Cystatin A, a small inhibitor of cysteine proteases, asks a binder to solve several chemical problems at once. The site considered here combines aliphatic and aromatic side chains, charged groups, and an N-terminal stretch with exposed backbone. Covering nonpolar surface is generally favorable, but any polar group that loses its water in the process needs a new partner.

The target sequence is: MMPGGLTEAKPATPEVQEIANEVKPQLEEKTNETYQEFEAVEYKTQVVAGINYYIKVRVGDNSYIHLKIFKGLPGQNPTLTLTGYQTDKSKDDELTGF

The binder is a nanobody (VHH) with this starting sequence: EVQLVESGGRLVRTGGSLRLSCAASGLTGGFDPISWFRQAPGKEREVVADIDLERGGFWHADFVKGRFTISRDNAKNTVYLQMNSLKPEDTAVYYCARMDVGRGANYDHWGQGTQVTVSS

Predicted structure:
């Protein structure tokens, strides 16, 4: 069975920013960076066994990171997991499935 | 105001088939996913299948894979669950619910449920 494609990009909400913030420590550990700016700007979603968020985060002037974050099914431990990331992105780089 | 109404639940024999409907109203500009859940007596509610109304992406739980198919008809604002090869363990109240992905993927609207009973 083929998973569905990503939705169109939508502007980040305060709740999407909170999702990004929850995985920020995981990202900082993996990249060995400390991000002073961490503004979610837009996101796409993908239906899976739960939901994948793909979030574009601004970390500097024309400096962006794309995050892939998994939120599991209701009734499970609702831990948000950073499952992938792409650094060195620019404002115009489109969120893709990765 | 979003409202979800399930229909189609009934008594069927093992091996039978049934199609559930989830009619949605008030979906002004909304394309958030719709999920089917089920809850058997004494058990926790569990997700059966999800569908994204924007692009039609879908997912099915392993315990129903190959037997159940989620689908949509956006012109009718309706999501379906086609249930084939039914087993007694599929007996449950089936609910549809809308996932608000912009608000942390919480389910903000639930139907009242429709009873499916599978006899031996």
């Amino acid at each position: 069975m083929m998973p569905g494609g990503l939705t169109e990009a939508k502007p980040a909400t305060p709740e999407v920013q909170e999702i990004a913030n929850e995985v920020k420590p995981q990202l900082e550990e993996k990249t060995n960076e400390t991000y002073q700016e961490f503004e979610a700007v837009e996101y796409k979603t993908q239906v899976v066994a739960g939901i994948n968020y793909y979030i574009k985060v601004r970390v500097g002037d024309n400096s962006y990171i794309h995050l892939k974050i998994f939120k599991g099914l209701p009734g499970q431990n609702p831990t948000l997991t950073l499952t992938g990331y792409q650094t060195d992105k620019s404002k115009d780089d489109e969120l893709t499935g990765f | 105001e979003v409202q979800l109404v399930e229909s189609g639940g009934r008594l069927v024999r093992t091996g039978g088939s049934l199609r559930l409907s989830c009619a949605a109203s008030g979906l002004t500009g909304g394309f958030d996913p719709i999920s089917w859940f089920r809850q058997a007596p004494g058990k926790e509610r569990e997700v059966v299948a999800d569908i994204d109304l924007e692009r039609g992406g879908f997912w099915h739980a392993d315990f129903v894979k190959g037997r159940f198919t989620i689908s949509r008809d956006n012109a009718k604002n309706t999501v379906y669950l086609q249930m084939n090869s039914l087993k007694p363990e599929d007996t449950a109240v089936y609910y549809c619910a809308r996932m608000d992905v912009g608000r942390g993927a919480n389910y903000d609207h639930w139907g009242q449920g429709t009873q499916v009973t599978v006899s031996s």

All structures and outcomes described here are a computational model's assessment of the interface, and none has been measured in a laboratory. Residues are numbered sequentially along each chain, not by an antibody convention. Each step makes a swap in the parent sequence, meaning the best design so far, and is judged against it.

In the starting model, the nanobody's CDR2 loop lies against the target's N-terminal stretch and the region around target Val47. CDR3 reaches target Thr13, Glu15, Ile51 and Tyr53, while the binder's framework meets target Leu73 and Pro74.

The first step is Gly57Leu in CDR2, and predicted binding is reduced. The glycine only grazes target Gly4, Gly5 and Val47, and with leucine the model finds no reliable placement for the nanobody. Glycine fits tight spaces and adopts backbone angles that other residues resist, so leucine may either crowd the target or strain the loop.

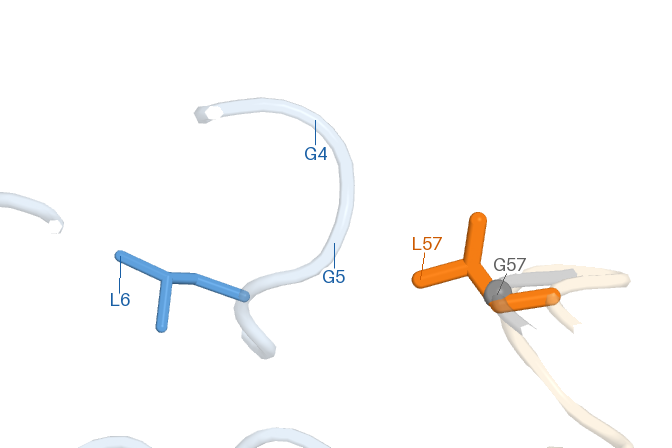
Gly57Leu near target Gly4, Gly5 and Leu6, with the old side chain in gray, the new one in orange and target residues in blue. Each close-up shows one of several predicted models, with close polar atoms joined by dashes; the text goes by what most predictions agree on, which may be fewer bonds.

Phe58Thr, at the neighboring position, also reduces predicted binding. The phenylalanine rests against target Met1, whereas the threonine variant has no well-defined bound arrangement. Aromatic rings pair well with the polarizable side chain of methionine, and a short, polar threonine probably cannot supply the same surface.

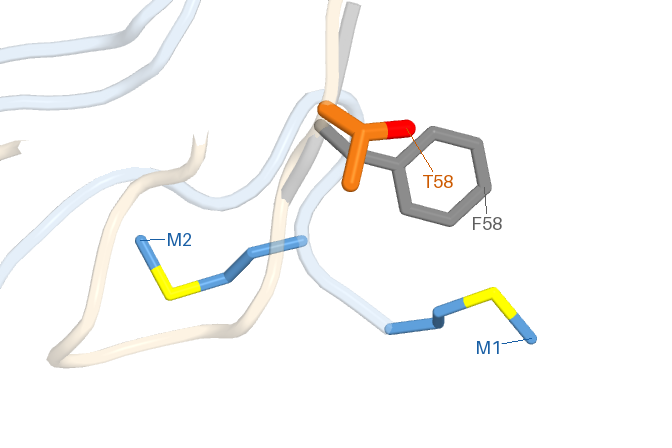
Phe58Thr beside target Met1 and Met2.

With Gly104Ala in CDR3, predicted binding is essentially unchanged. The glycine backbone hydrogen-bonds to target Lys71; the alanine backbone bonds to target Tyr53 instead, and the residue touches target Leu80. Nearby, binder Ala105 trades its packing against target Tyr53 for Lys71, and binder Gly102 loses its hydrogen bond to target Thr13. Gains and losses appear to cancel, and the parent sequence keeps Gly104.

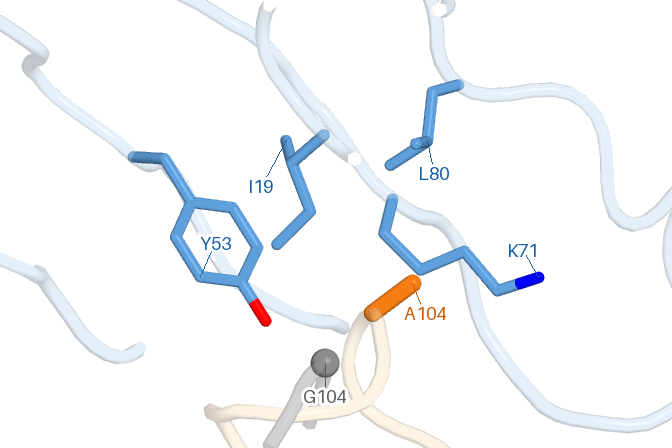
Gly104Ala among target Ile19, Tyr53, Lys71 and Leu80.

The next swap, Ile51Phe in the binder's CDR2, reduces predicted binding. The isoleucine makes only marginal contact with target Val47, and the variant cannot be placed with confidence, so the contacts do not explain the result. This position usually faces a nanobody's own core, where a larger ring might disturb the base of the loop.

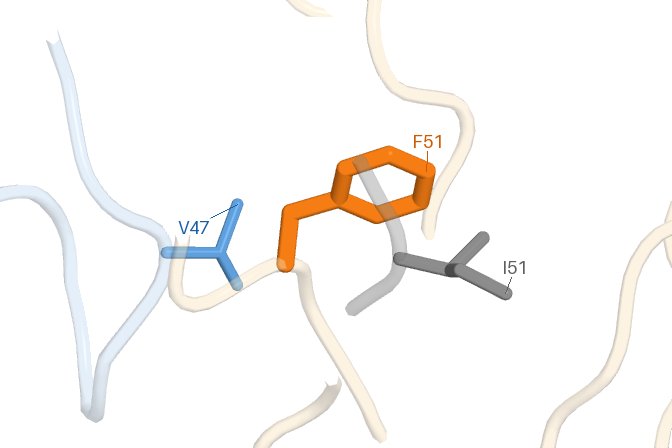
Ile51Phe laid onto the parent sequence's pose, with target Val47.

Asp52Ile follows, and predicted binding is reduced. The aspartate lies against target Val47, which might seem to invite a hydrophobic replacement, yet the isoleucine variant yields no dependable complex. Aspartate often stabilizes turns by accepting hydrogen bonds from nearby backbone. Losing such support, or introducing a bulkier branched side chain, could reshape CDR2.

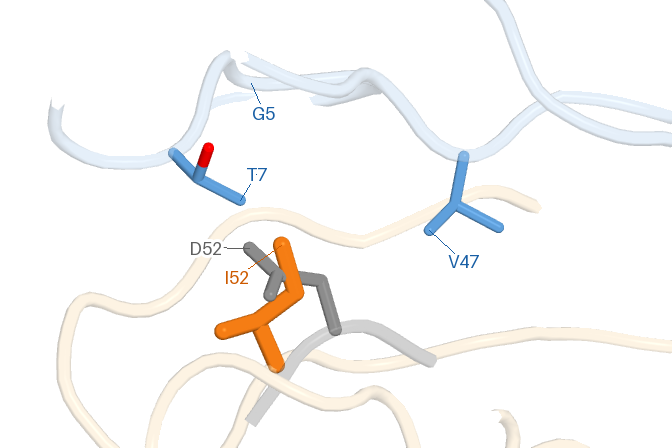
Asp52Ile with target Gly5, Thr7 and Val47.

Returning to position 58 with Phe58Pro reduces predicted binding. The ring that meets target Met1 is gone, and the binding geometry becomes uncertain. Proline also restricts the backbone and removes an amide hydrogen, but since threonine fares poorly here too, loss of the aromatic side chain is the simpler inference.

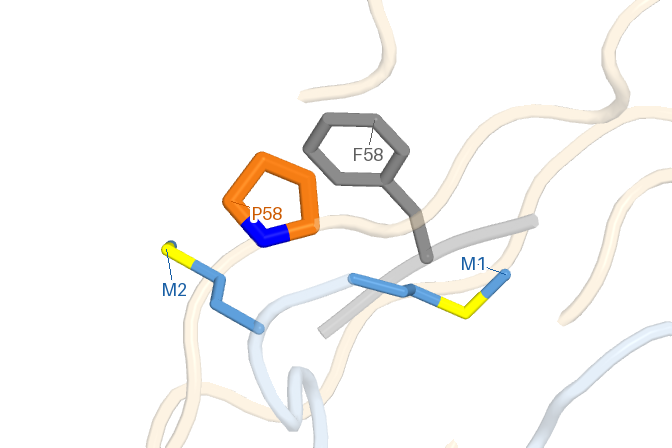
Phe58Pro next to target Met1 and Met2.

In CDR3, Met99Phe leaves predicted binding reduced. Methionine sits against target Ile51, while the phenylalanine variant gives no trustworthy contacts to compare. Both residues are hydrophobic, which suggests that shape matters here: a flexible, unbranched chain can bend around an isoleucine in ways that a rigid ring cannot.

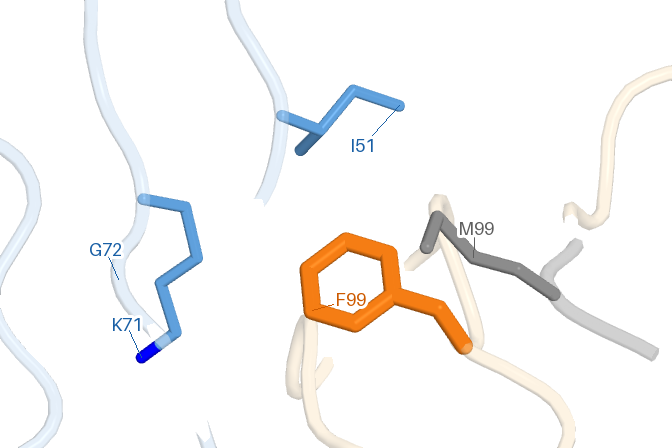
Met99Phe with target Ile51, Lys71 and Gly72.

When the swap is Arg103Tyr, predicted binding is reduced. Arginine lies along target Glu15 and forms a salt bridge with it; with tyrosine, the model does not settle on a bound structure. A neutral, rigid ring is probably a poorer neighbor for the carboxylate than a flexible, positively charged chain.

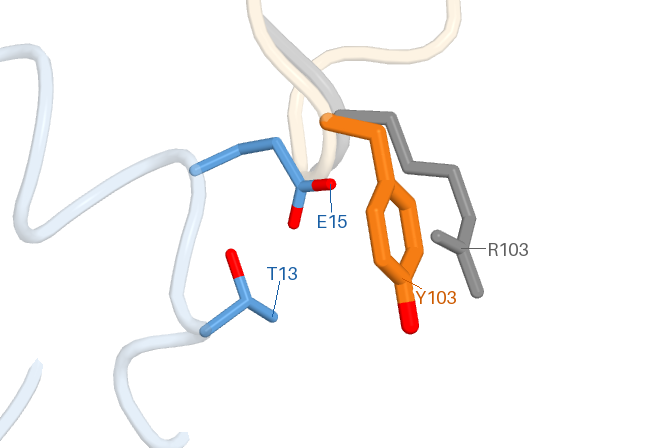
Arg103Tyr near target Thr13 and Glu15.

Val101Tyr likewise reduces predicted binding. The valine nestles against target Thr45 and Ile51, and its backbone hydrogen-bonds to target Tyr53. The variant's placement is unresolved, but tyrosine may be too large to let the loop lie this close to the target's strands. The starting design remains the parent sequence.

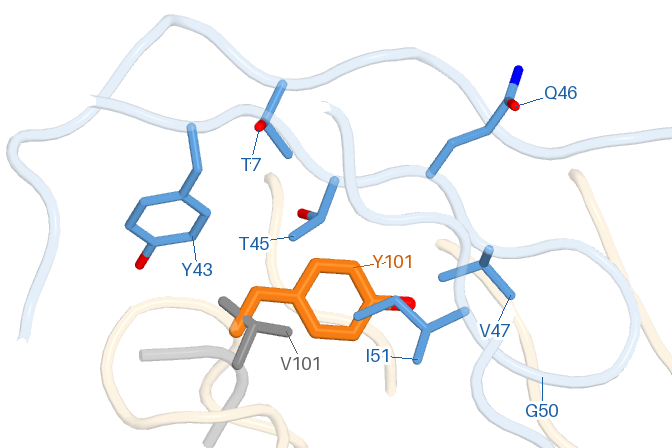
Val101Tyr among target residues including Tyr43, Thr45, Val47 and Ile51.

One residue along, Gly102Ala improves predicted binding. Glycine and alanine both make a backbone hydrogen bond to target Thr13, so no new contact accounts for the gain. Alanine has fewer backbone conformations available, and it may help hold CDR3 in a shape that suits the target. Ala102 becomes part of the parent sequence.

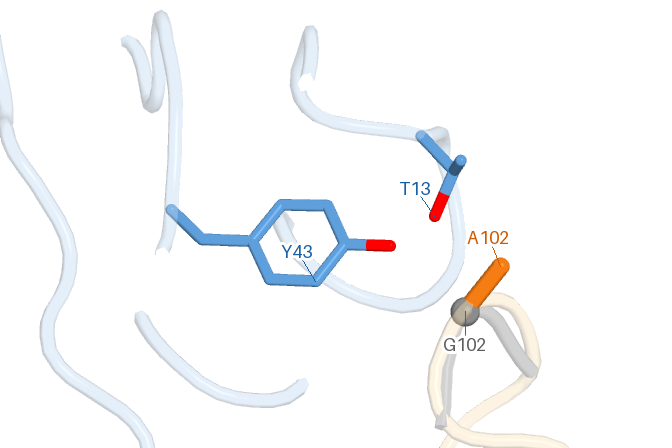
Gly102Ala beside target Thr13 and Tyr43.

On this background, Gly56Phe in CDR2 greatly reduces predicted binding. The glycine has no persistent contact with the target, and the variant has no convincing bound arrangement, so lost contacts offer no explanation. The loop may need glycine to turn, or may have no room for a ring.

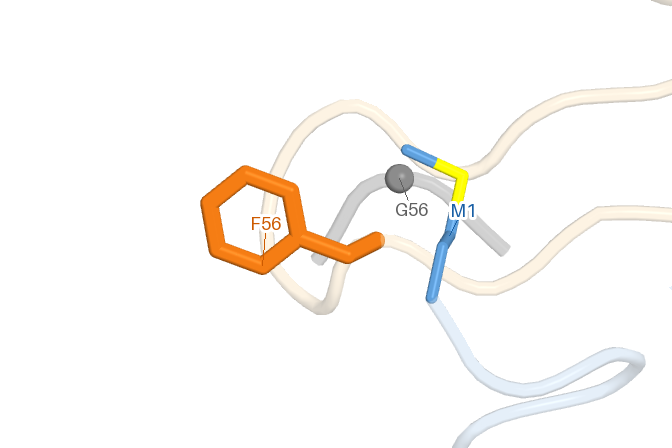
Gly56Phe with target Met1.

The next step is Phe58Ile, and predicted binding is sharply reduced. In the current parent sequence the phenylalanine leans on target Pro3, whereas the isoleucine variant cannot be positioned reliably. Together with the threonine and proline results, this suggests that hydrophobicity alone is insufficient and that the target's N-terminal stretch favors the reach and flat face of an aromatic ring.

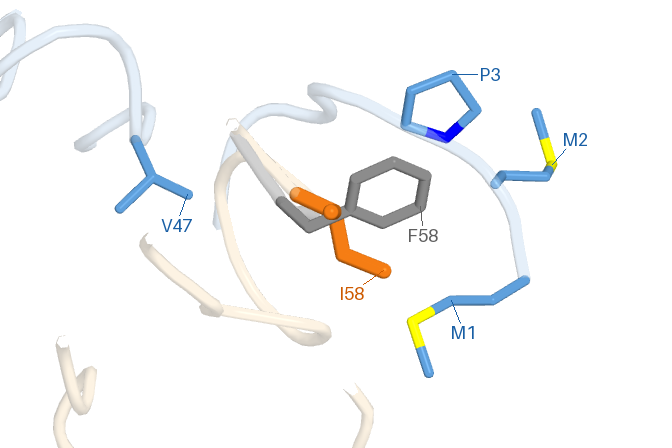
Phe58Ile laid onto the parent sequence's pose, with target Met1, Met2, Pro3 and Val47.

With Arg103Lys, predicted binding is improved. Both side chains lie against target Glu15, and neither the current parent sequence nor the variant shows the salt bridge of the starting model. The contacts therefore leave the gain unexplained. Lysine keeps the positive charge that tyrosine removes, and its smaller end group may fit more easily than that of arginine. Lys103 is carried forward with Ala102.

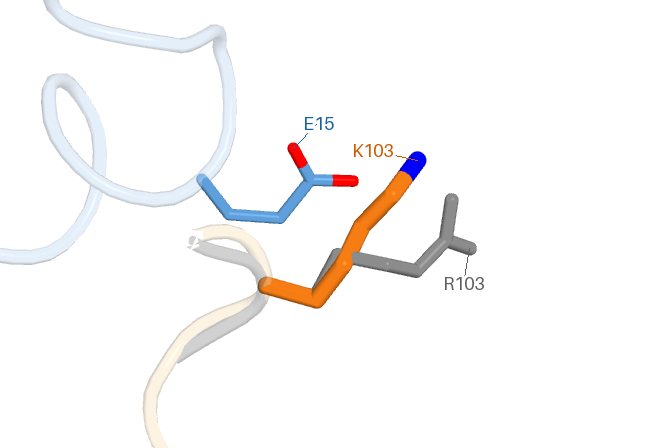
Arg103Lys beside target Glu15.

Trp59Ile, in CDR2, brings a large reduction in predicted binding. Tryptophan spans target Val48, Ala49 and Leu73, linking nonpolar surface on separate loops. No credible complex emerges with isoleucine, which is also hydrophobic but probably too small to bridge that distance.

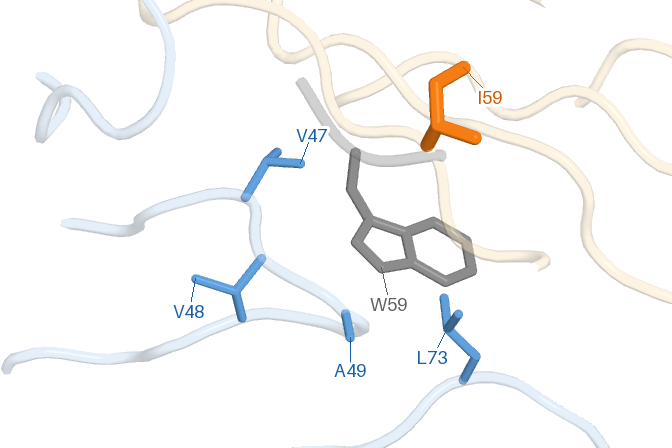
Trp59Ile laid onto the parent sequence's pose, with target Val47, Val48, Ala49 and Leu73.

Asp50Leu, also in CDR2, greatly improves predicted binding. The aspartate only brushes target Val47, Val48, Gly50 and Leu73, whereas leucine settles against Val47, Gly50 and Leu73. None of these target residues can balance a carboxylate's charge, so the likely benefit is twofold: leucine avoids the cost of taking a charged group out of water, and it fills a nonpolar space.

The surrounding interface shifts as well. Binder Phe58 now rests on target Met2 and shares a backbone-to-backbone hydrogen bond with it, and binder Trp59 gains target Met1 while leaving Val48. Binder Glu54 no longer packs against target Glu8, nor binder Val101 against target Ile51. Leu50 joins the parent sequence.

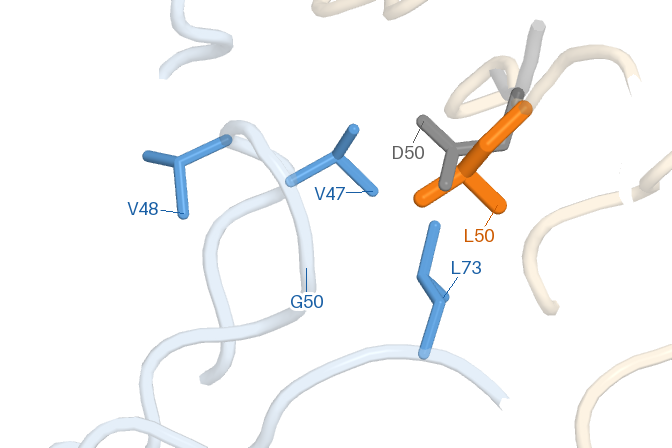
Asp50Leu among target Val47, Val48, Gly50 and Leu73.

With Gly57Tyr, predicted binding is strongly reduced. The glycine skims target Met2, Pro3, Gly4 and Val47, and the tyrosine variant has no clear binding geometry. As with leucine at this position, the light contact may reflect a narrow gap or a backbone shape that cannot accept a large side chain. Gly57 is retained.

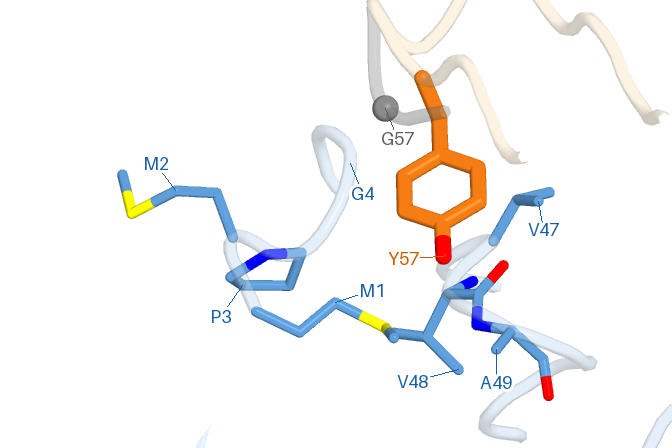
Gly57Tyr near target residues Met1 to Gly4 and Val47 to Ala49.

The best design in the series carries Asp50Leu, Gly102Ala and Arg103Lys. Its predicted binding is greatly improved over the start, and its interface is modelled with confidence.

Its sequence is: EVQLVESGGRLVRTGGSLRLSCAASGLTGGFDPISWFRQAPGKEREVVALIDLERGGFWHADFVKGRFTISRDNAKNTVYLQMNSLKPEDTAVYYCARMDVAKGANYDHWGQGTQVTVSS

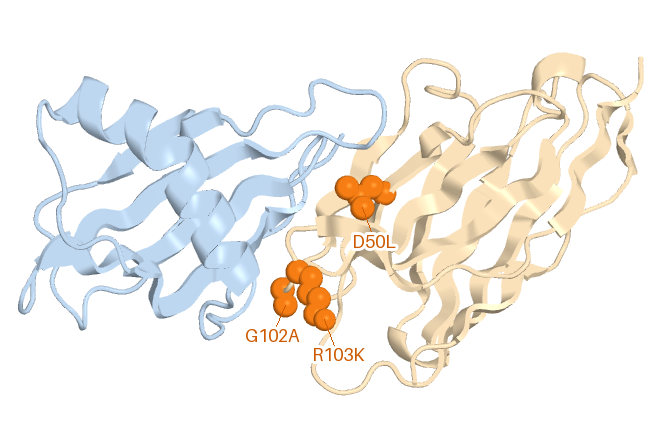
The whole final complex, with the target in pale blue, the binder in pale orange and the side chains that differ from the start as orange spheres.

The predictions favor a binder that covers the nonpolar patch around target Val47, Ala49 and Leu73 with well-fitted hydrophobic side chains: leucine at binder position 50 and a broad tryptophan at 59. Binder Pro33, Phe37, Val47 and Tyr107 extend this coverage as far as target Pro74, although no swap tests them. Along the target's N-terminal stretch, the preferred binder residue at 58 is the aromatic phenylalanine, and the untested binder residues Glu54 and Arg55 form salt bridges with target Lys10 and Glu8, respectively.

In CDR3, the predictions favor flexible methionine at 99, compact valine at 101, alanine at 102 and a positive side chain, preferably lysine, at 103 beside target Glu15. Either glycine or alanine serves at 104. In the best design, this loop's backbone hydrogen-bonds to target Thr13, Tyr53 and Lys71.

The swaps to avoid in the binder are bulky replacements for Gly56 and Gly57, aromatic rings at 51, 99, 101 and 103, loss of the rings at 58 and 59, and isoleucine in place of Asp52. Added hydrophobic surface is expected to help where it fits against a nonpolar part of the target and leaves the shape of the binding loops intact.